Researcher: The target is a dynein light chain from flowering plants (Mesangiospermae): MPRLESKRLALALKKEFDTTYGPAWHCIVGTSFGSYVTHSLGGFLYFSVDKVYVLLFRTAVEPLSYLR

The starting nanobody, numbered sequentially rather than by an antibody scheme, is: QVQLVESGGGSVQAGGSLRLSCAASGRTSDIIFMAWFRQAPGKERENVAVILWNVDYTYYAESVKGRFTISRDNAKNTVYLQMNSLKPEDTAVYYCAASTNSTAPIDRPEYYDYWGQGTQVTVSS

Predicted structure:
């Protein structure tokens, strides 16, 4: 299934990037999507292969505040 | 600036194997993707395989899946293409390519910044 393969690829890439470059990376894989993201300097990779698009980007991650 | 030098091409009978090497030098820390492309006479240059320089991600063209393996040795700044079960239709000039671009269609040759000279692979039946 294309959705299951995309999710598996996104998780694998996110894990590899976290391990190699440090957290926190995020990954989206799909054949058609729009995106607009804020990312850290040097923490952005957007590529395509065989009409599949991969977006990887890095952010600082902080816990959510329930009081806000 | 990145320089790429291929080696390992040659002639082999169908069913045989060859291993191509691509040595990178210069500002190799800027490399994001490495790839192999090939071009047969009268045909457009086509992607064979792609590898992320620092991360375990590879892509293979459907025509070579299960027969070709791209790999790297970071200590030597070298990428390899192991070609097994070769067929006459694999006959082409094989090119190593590198991209330093964070936005790229990685299976398209026009997005690679640096190219080797090419090495001929000939597979006879």
């Amino acid at each position: 299934m294309p959705r299951l393969e995309s999710k598996r690829l996104a998780l694998a890439l996110k894990k590899e990037f976290d391990t190699t470059y440090g957290p926190a990376w995020h990954c989206i894989v799909g054949t058609s999507f729009g995106s607009y993201v804020t990312h850290s300097l040097g923490g952005f990779l957007y590529f395509s292969v065989d009409k599949v698009y991969v977006l990887l980007f890095r952010t600082a991650v902080e816990p959510l505040s329930y009081l806000r | 600036q990145v320089q790429l030098v291929e080696s390992g091409g040659g002639s082999v009978q169908a069913g045989g194997s060859l291993r191509l090497s691509c040595a990178a030098s210069g500002r190799t820390s800027d490399i994001i993707f490495m790839a192999w492309f090939r071009q047969a006479p009268g045909k457009e240059r086509e992607n064979v395989a792609v590898i992320l320089w620092n991360v375990d991600y590879t892509y293979y063209a459907e025509s070579v899946k299960g027969r070709f393996t791209i790999s790297r040795d970071n200590a030597k700044n070298t990428v390899y293409l192991q070609m097994n079960s070769l067929k006459p239709e694999d006959t082409a000039v094989y090119y190593c390519a590198a991209s330093t671009n964070s936005t790229a269609p990685i299976d398209r040759p026009e997005y690679y910044d640096y190219w080797g000279q090419g090495t001929q692979v000939t597979v006879s039946s």

How does it sit?

Modeller: All structures and binding effects here come from computed models, not measurements. The binder's CDR3 pairs with a target strand, with Ser102, Ala104 and Ile106 making backbone hydrogen bonds along target Tyr46 and Ser48. Binder Phe33, in CDR1, and Ile106 cover the target's hydrophobic Leu45, Phe47 and Val49. CDR2 meets the target's helical surface through Leu52, Val55 and Tyr57.

Researcher: What does the CDR2 swap D56S do?

Modeller: Predicted binding stays about the same. Serine removes a negative charge near target Glu16 but only grazes that residue, and binder Val55 loses contact with target Tyr21. The starting sequence remains the working design.

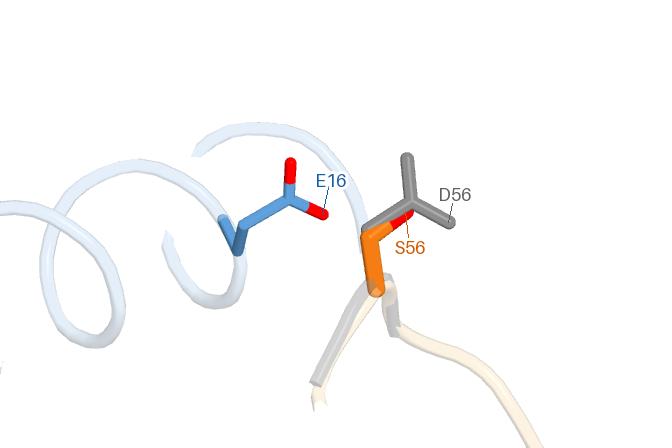
D56S beside target Glu16, with the old side chain gray, the new one orange and target residues blue. Dashes in these pictures mark polar contacts in a single prediction; the discussion ignores those that don't recur across predictions.

Researcher: And Y57N/I106R?

Modeller: This variant is predicted to diminish binding sharply. Binder Tyr57 covers target Leu9, Leu13 and Phe47, while Ile106 covers target Phe47 and Val49. Polar replacements probably suit this greasy surface poorly, but no reliable complex emerges to show new contacts.

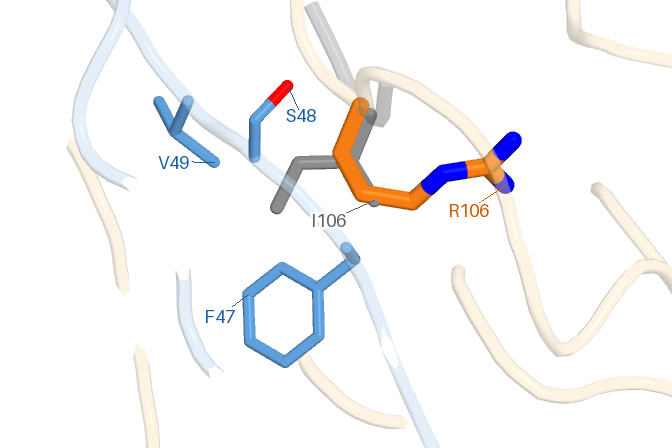
I106R with target Phe47, Ser48 and Val49.

Researcher: What about F33W/D107N?

Modeller: Binding is expected to hold level, so neither swap stays. Tryptophan meets target Leu45 and Phe47 as phenylalanine does. In CDR3, Asn107 loses aspartate's charge but still touches target Val49 and hydrogen-bonds to Asp50.

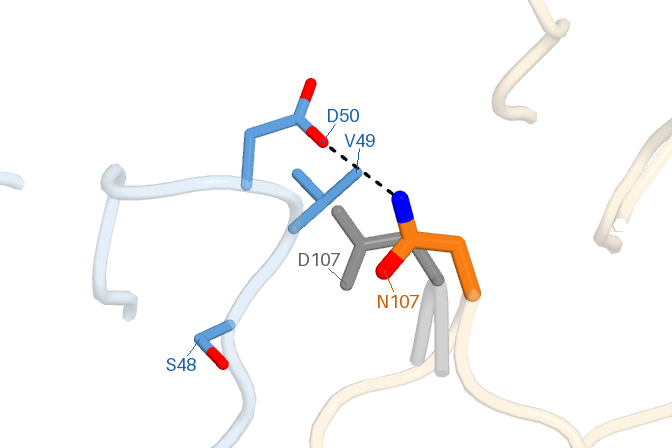
D107N with target Ser48, Val49 and Asp50.

Researcher: How does P105T fare in CDR3?

Modeller: It is predicted to boost binding and joins the working design. Proline hardly reaches target Ser48, whereas threonine hydrogen-bonds to it, plausibly reinforcing the strand pairing. Binder Tyr59 gains a hydrogen bond to target Asp50, while binder Asp107 loses its own and sits near that like charge. Binder Val55 also leaves target Tyr21.

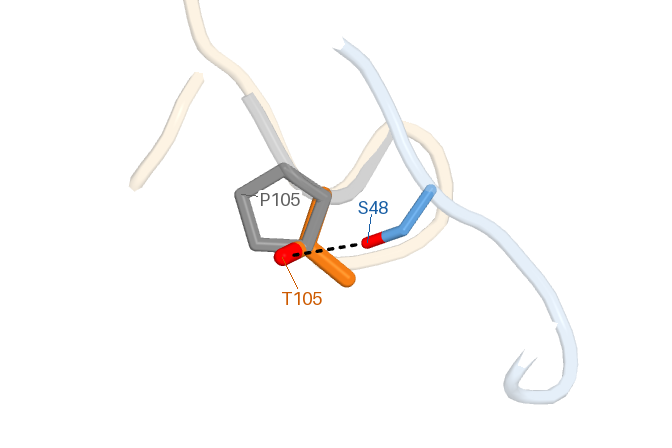
P105T beside target Ser48.

Researcher: What happens with D56E?

Modeller: The prediction is essentially unchanged, and aspartate stays. Glutamate rests against target Glu16 and makes a backbone hydrogen bond with it, but the persisting negative charge may offset those contacts.

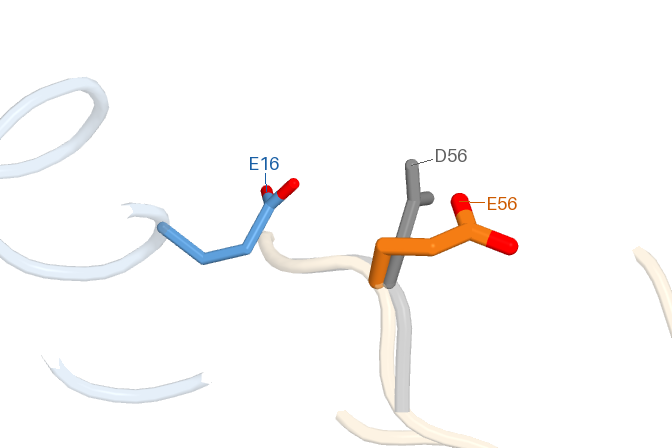
D56E beside target Glu16.

Researcher: And Y57K?

Modeller: Lysine is predicted to diminish binding. It keeps target Leu13 but loses Leu9 and Phe47, suggesting that a slim, charged chain cannot replace the broad ring, even though binder Asp56 no longer sits close to target Glu16.

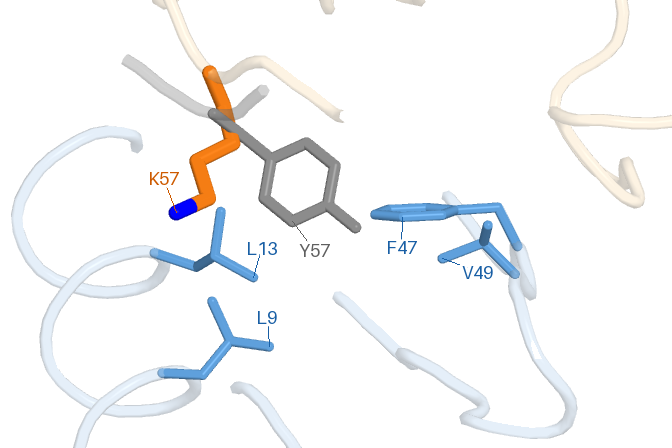
Y57K with target Leu9, Leu13, Phe47 and Val49.

Researcher: What does L52E do in CDR2?

Modeller: Predicted binding diminishes. Leucine lies against target Phe17, while glutamate gives that up and merely brushes target Tyr21. A carboxylate is probably costly in such nonpolar surroundings.

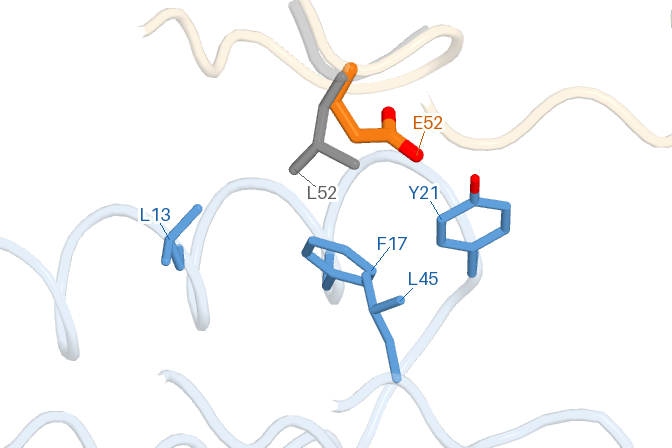
L52E with target Leu13, Phe17, Tyr21 and Leu45.

Researcher: How about T105Y?

Modeller: It is expected to diminish binding, so threonine stays. Tyrosine leans on target Ser48 but hydrogen-bonds to target Tyr53 instead, and binder Tyr59 loses its bond to target Asp50. The new bond apparently does not repay those losses.

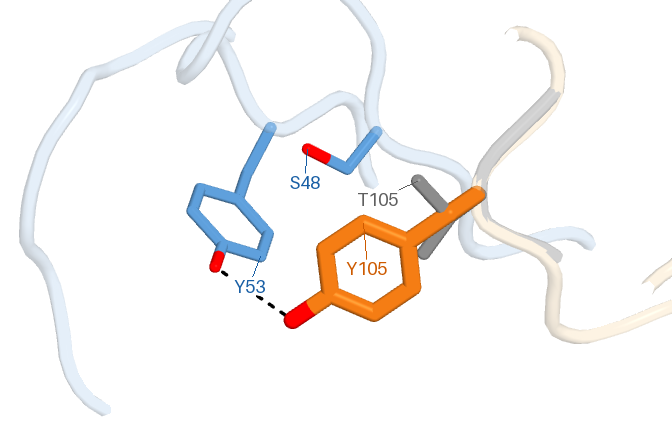
T105Y with target Ser48 and Tyr53.

Researcher: And N54G, in CDR2?

Modeller: Predicted binding hardly moves, and the swap is not kept. Asparagine's hydrogen bond to target Tyr21 disappears, but binder Trp53 gains a backbone bond with that residue and binder Leu52 reaches target Leu45, perhaps compensating.

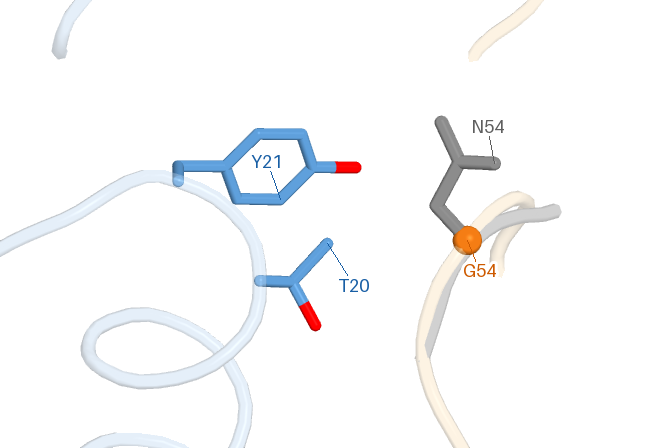
N54G with target Thr20 and Tyr21.

Researcher: What comes of Y57V/S102A?

Modeller: The pair is predicted to diminish binding. Valine retains target Leu13 but not Leu9 or Phe47, while alanine preserves the backbone bond to target Tyr46. Binder Ile32 also loses target Leu45. The missing ring is a likely cause, though it is not isolated here.

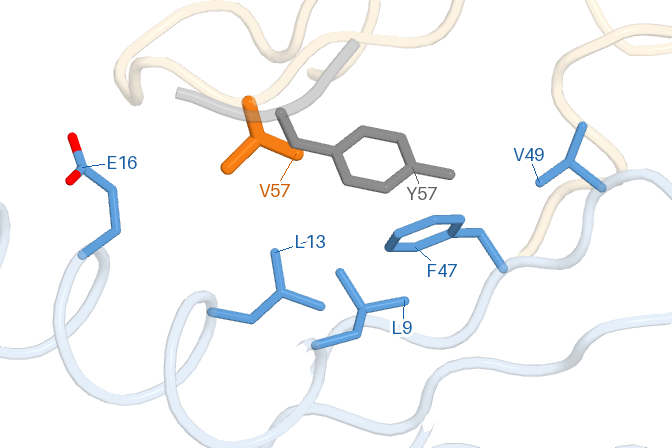
Y57V with target Leu9, Leu13, Glu16, Phe47 and Val49.

Researcher: And F33N?

Modeller: That swap is predicted to diminish binding greatly. Phenylalanine covers target Leu45 and Phe47, and with asparagine the binder cannot be placed reliably. A small amide presumably removes a hydrophobic anchor.

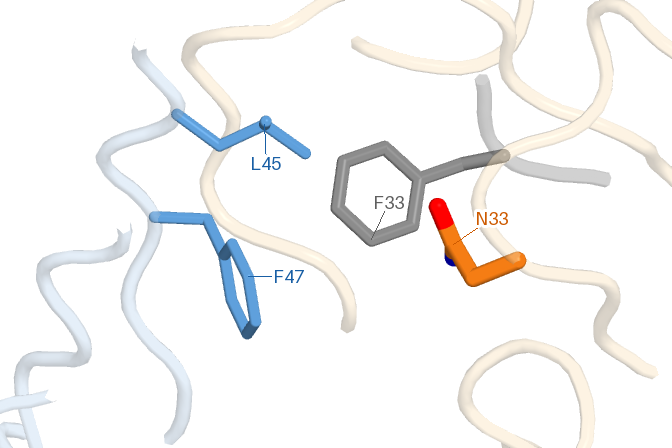
F33N with target Leu45 and Phe47.

Researcher: What about F33W/V55Y?

Modeller: Modelled binding diminishes sharply. Tryptophan keeps target Leu45 and Phe47. Tyrosine keeps target Phe17 and gains Tyr21, but gives up valine's contacts with Glu16 and Thr20, and binder Tyr57 loses target Leu9. Since F33W is tolerated alongside D107N, the bulky tyrosine may be displacing CDR2, alone or together with tryptophan.

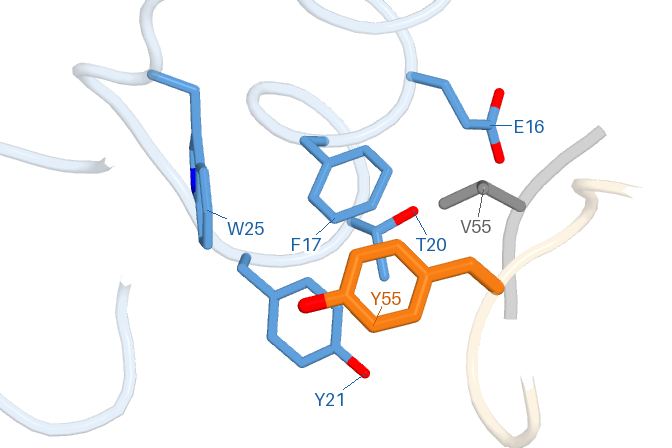
V55Y with target Glu16, Phe17, Thr20, Tyr21 and Trp25.

Researcher: And F33W/A104M?

Modeller: No real change in binding is predicted, so neither is adopted. Tryptophan again covers the same target pair, and methionine keeps alanine's backbone bonds to target Tyr46 and Ser48. Target Leu45 gains binder Leu52 but loses binder Ile32, possibly an even trade.

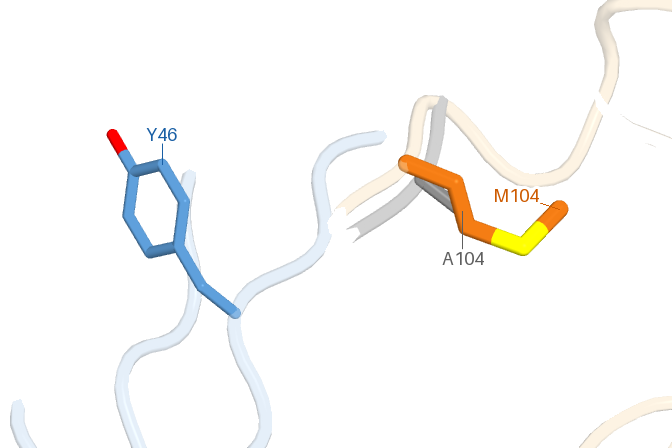
A104M beside target Tyr46.

Researcher: How does N54Q/Y57M do?

Modeller: Together they are predicted to diminish binding. Glutamine touches target Tyr21 without asparagine's hydrogen bond, and methionine holds target Leu13 and Phe47 but misses Leu9. Either loss could matter, and hydrophobicity alone may not replace the ring.

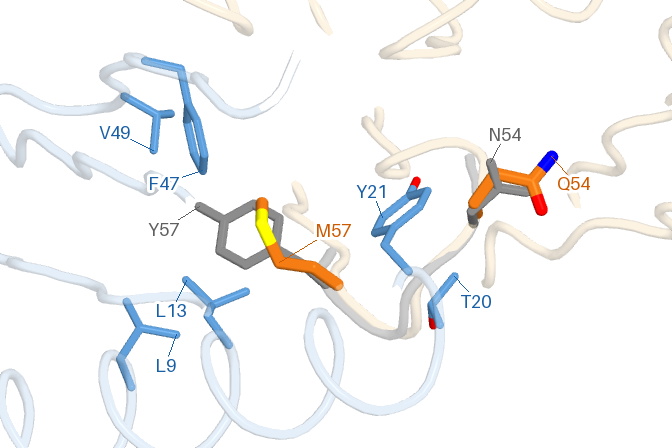
N54Q/Y57M with target Leu9, Leu13, Thr20, Tyr21, Phe47 and Val49.

Researcher: What about D56S/A104V?

Modeller: This variant is predicted to boost binding and becomes the working design, retaining P105T. Serine replaces the like-charge encounter with target Glu16 by side-chain and backbone hydrogen bonds. Valine, a good strand former, keeps the backbone bonds to target Tyr46 and Ser48. Binder Leu52 gains target Leu45, and binder Ser102 gains target Phe44. D56S alone is neutral in the starting design and A104V is not isolated, so the credit belongs to the pair.

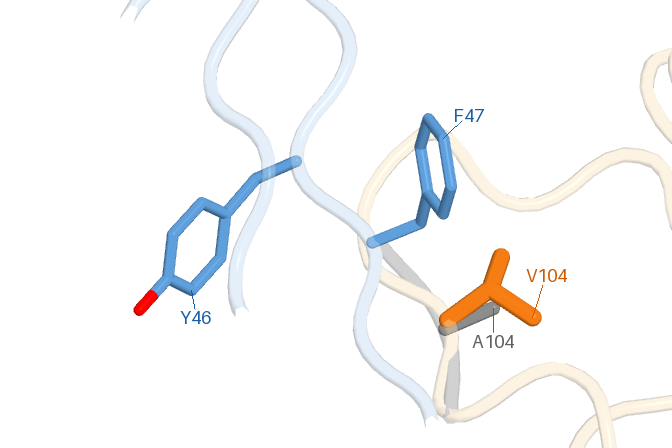
A104V with target Tyr46 and Phe47.

Researcher: And S102W/V104N?

Modeller: Binding is expected to diminish greatly. Both positions keep their backbone bonds, and tryptophan adds target Leu45 to Phe44. However, binder Ile32 loses that leucine, and binder Ser56 loses its side-chain bond to target Glu16. Crowding by tryptophan or asparagine's weaker strand preference might be responsible.

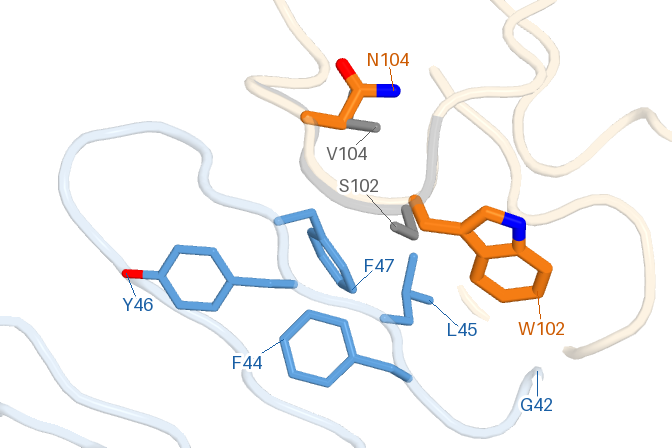
S102W/V104N with target Gly42, Phe44, Leu45, Tyr46 and Phe47.

Researcher: What does Y57V/Y59K do?

Modeller: These CDR2 swaps are predicted to diminish binding steeply. Valine again misses target Leu9 and Phe47. Lysine keeps target Val49 but, despite its complementary charge, loses tyrosine's contact and hydrogen bond with Asp50. Binder Ser56 also loses a bond to target Glu16, and these losses probably compound.

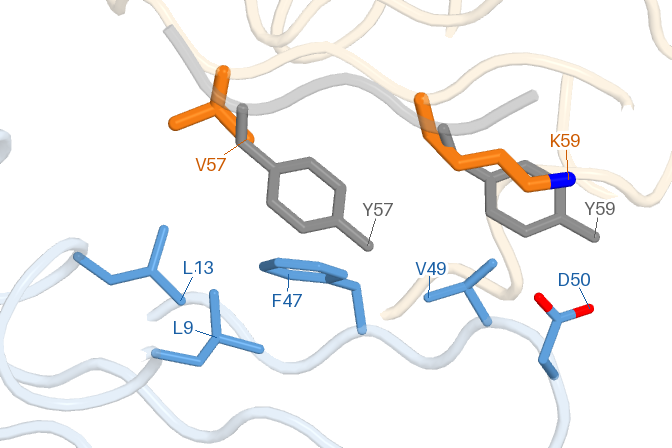
Y57V/Y59K with target Leu9, Leu13, Phe47, Val49 and Asp50.

Researcher: How about N101D/S102N in CDR3?

Modeller: Predicted binding is much the same, and the working design stands. Either residue at binder position 101 only skims target Leu45, while binder Asn102 preserves serine's contact with target Phe44 and backbone bond to Tyr46.

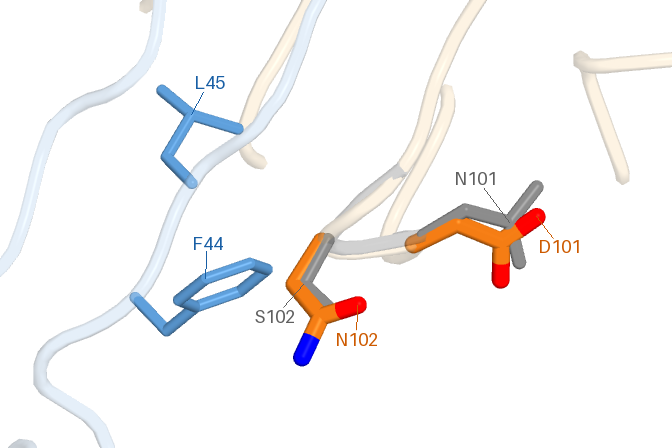
N101D/S102N with target Phe44 and Leu45.

Researcher: And Y57N/I106K?

Modeller: The pair is predicted to diminish binding severely. It removes side chains covering target Leu9, Leu13, Phe47 and Val49, and no dependable arrangement emerges. As with Y57N/I106R, lost hydrophobic cover is the likely reason, with each swap's share unknown.

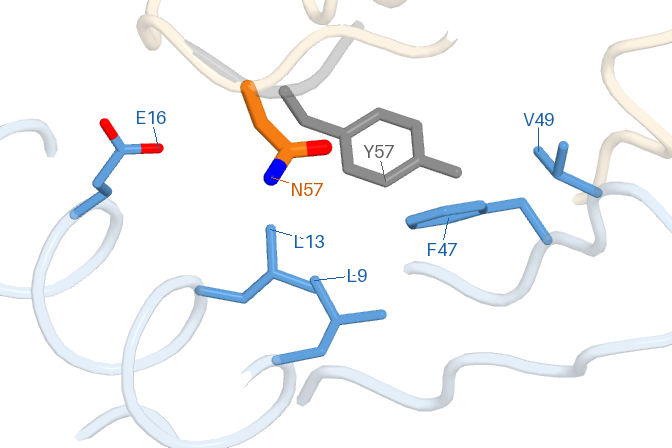
Y57N with target Leu9, Leu13, Glu16, Phe47 and Val49.

Researcher: Which design comes out best overall?

Modeller: The one carrying D56S/A104V/P105T, which is predicted to boost binding greatly over the start and has a confidently modelled interface: QVQLVESGGGSVQAGGSLRLSCAASGRTSDIIFMAWFRQAPGKERENVAVILWNVSYTYYAESVKGRFTISRDNAKNTVYLQMNSLKPEDTAVYYCAASTNSTVTIDRPEYYDYWGQGTQVTVSS

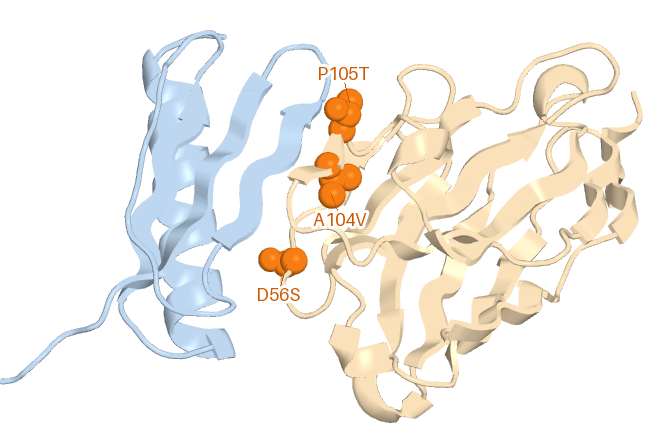
The final complex, with the target pale blue, the binder pale orange and side chains differing from the start as orange spheres.

Researcher: What does this target want from a binder?

Modeller: The predictions favor hydrophobic cover beside a paired strand. That means an aromatic ring at binder position 33 over target Leu45 and Phe47, binder Leu52 against target Phe17, and binder Tyr57 spanning target Leu9, Leu13 and Phe47. They also favor keeping the binder's compact Val55, hydrophobic Ile106 and hydrogen-bonding Tyr59, though that evidence comes from paired swaps.

Binder positions 102, 104 and 106 supply backbone bonds to target Tyr46 and Ser48. Small hydroxyl side chains suit the polar partners: binder Thr105 at target Ser48, and binder Ser56, in combination with Val104, at target Glu16.

The predictions argue against charges or small amides at the binder's hydrophobic anchors, and against tyrosine at 105. With less certainty about the cause, they also disfavor large rings at 55 or 102 and asparagine at 104.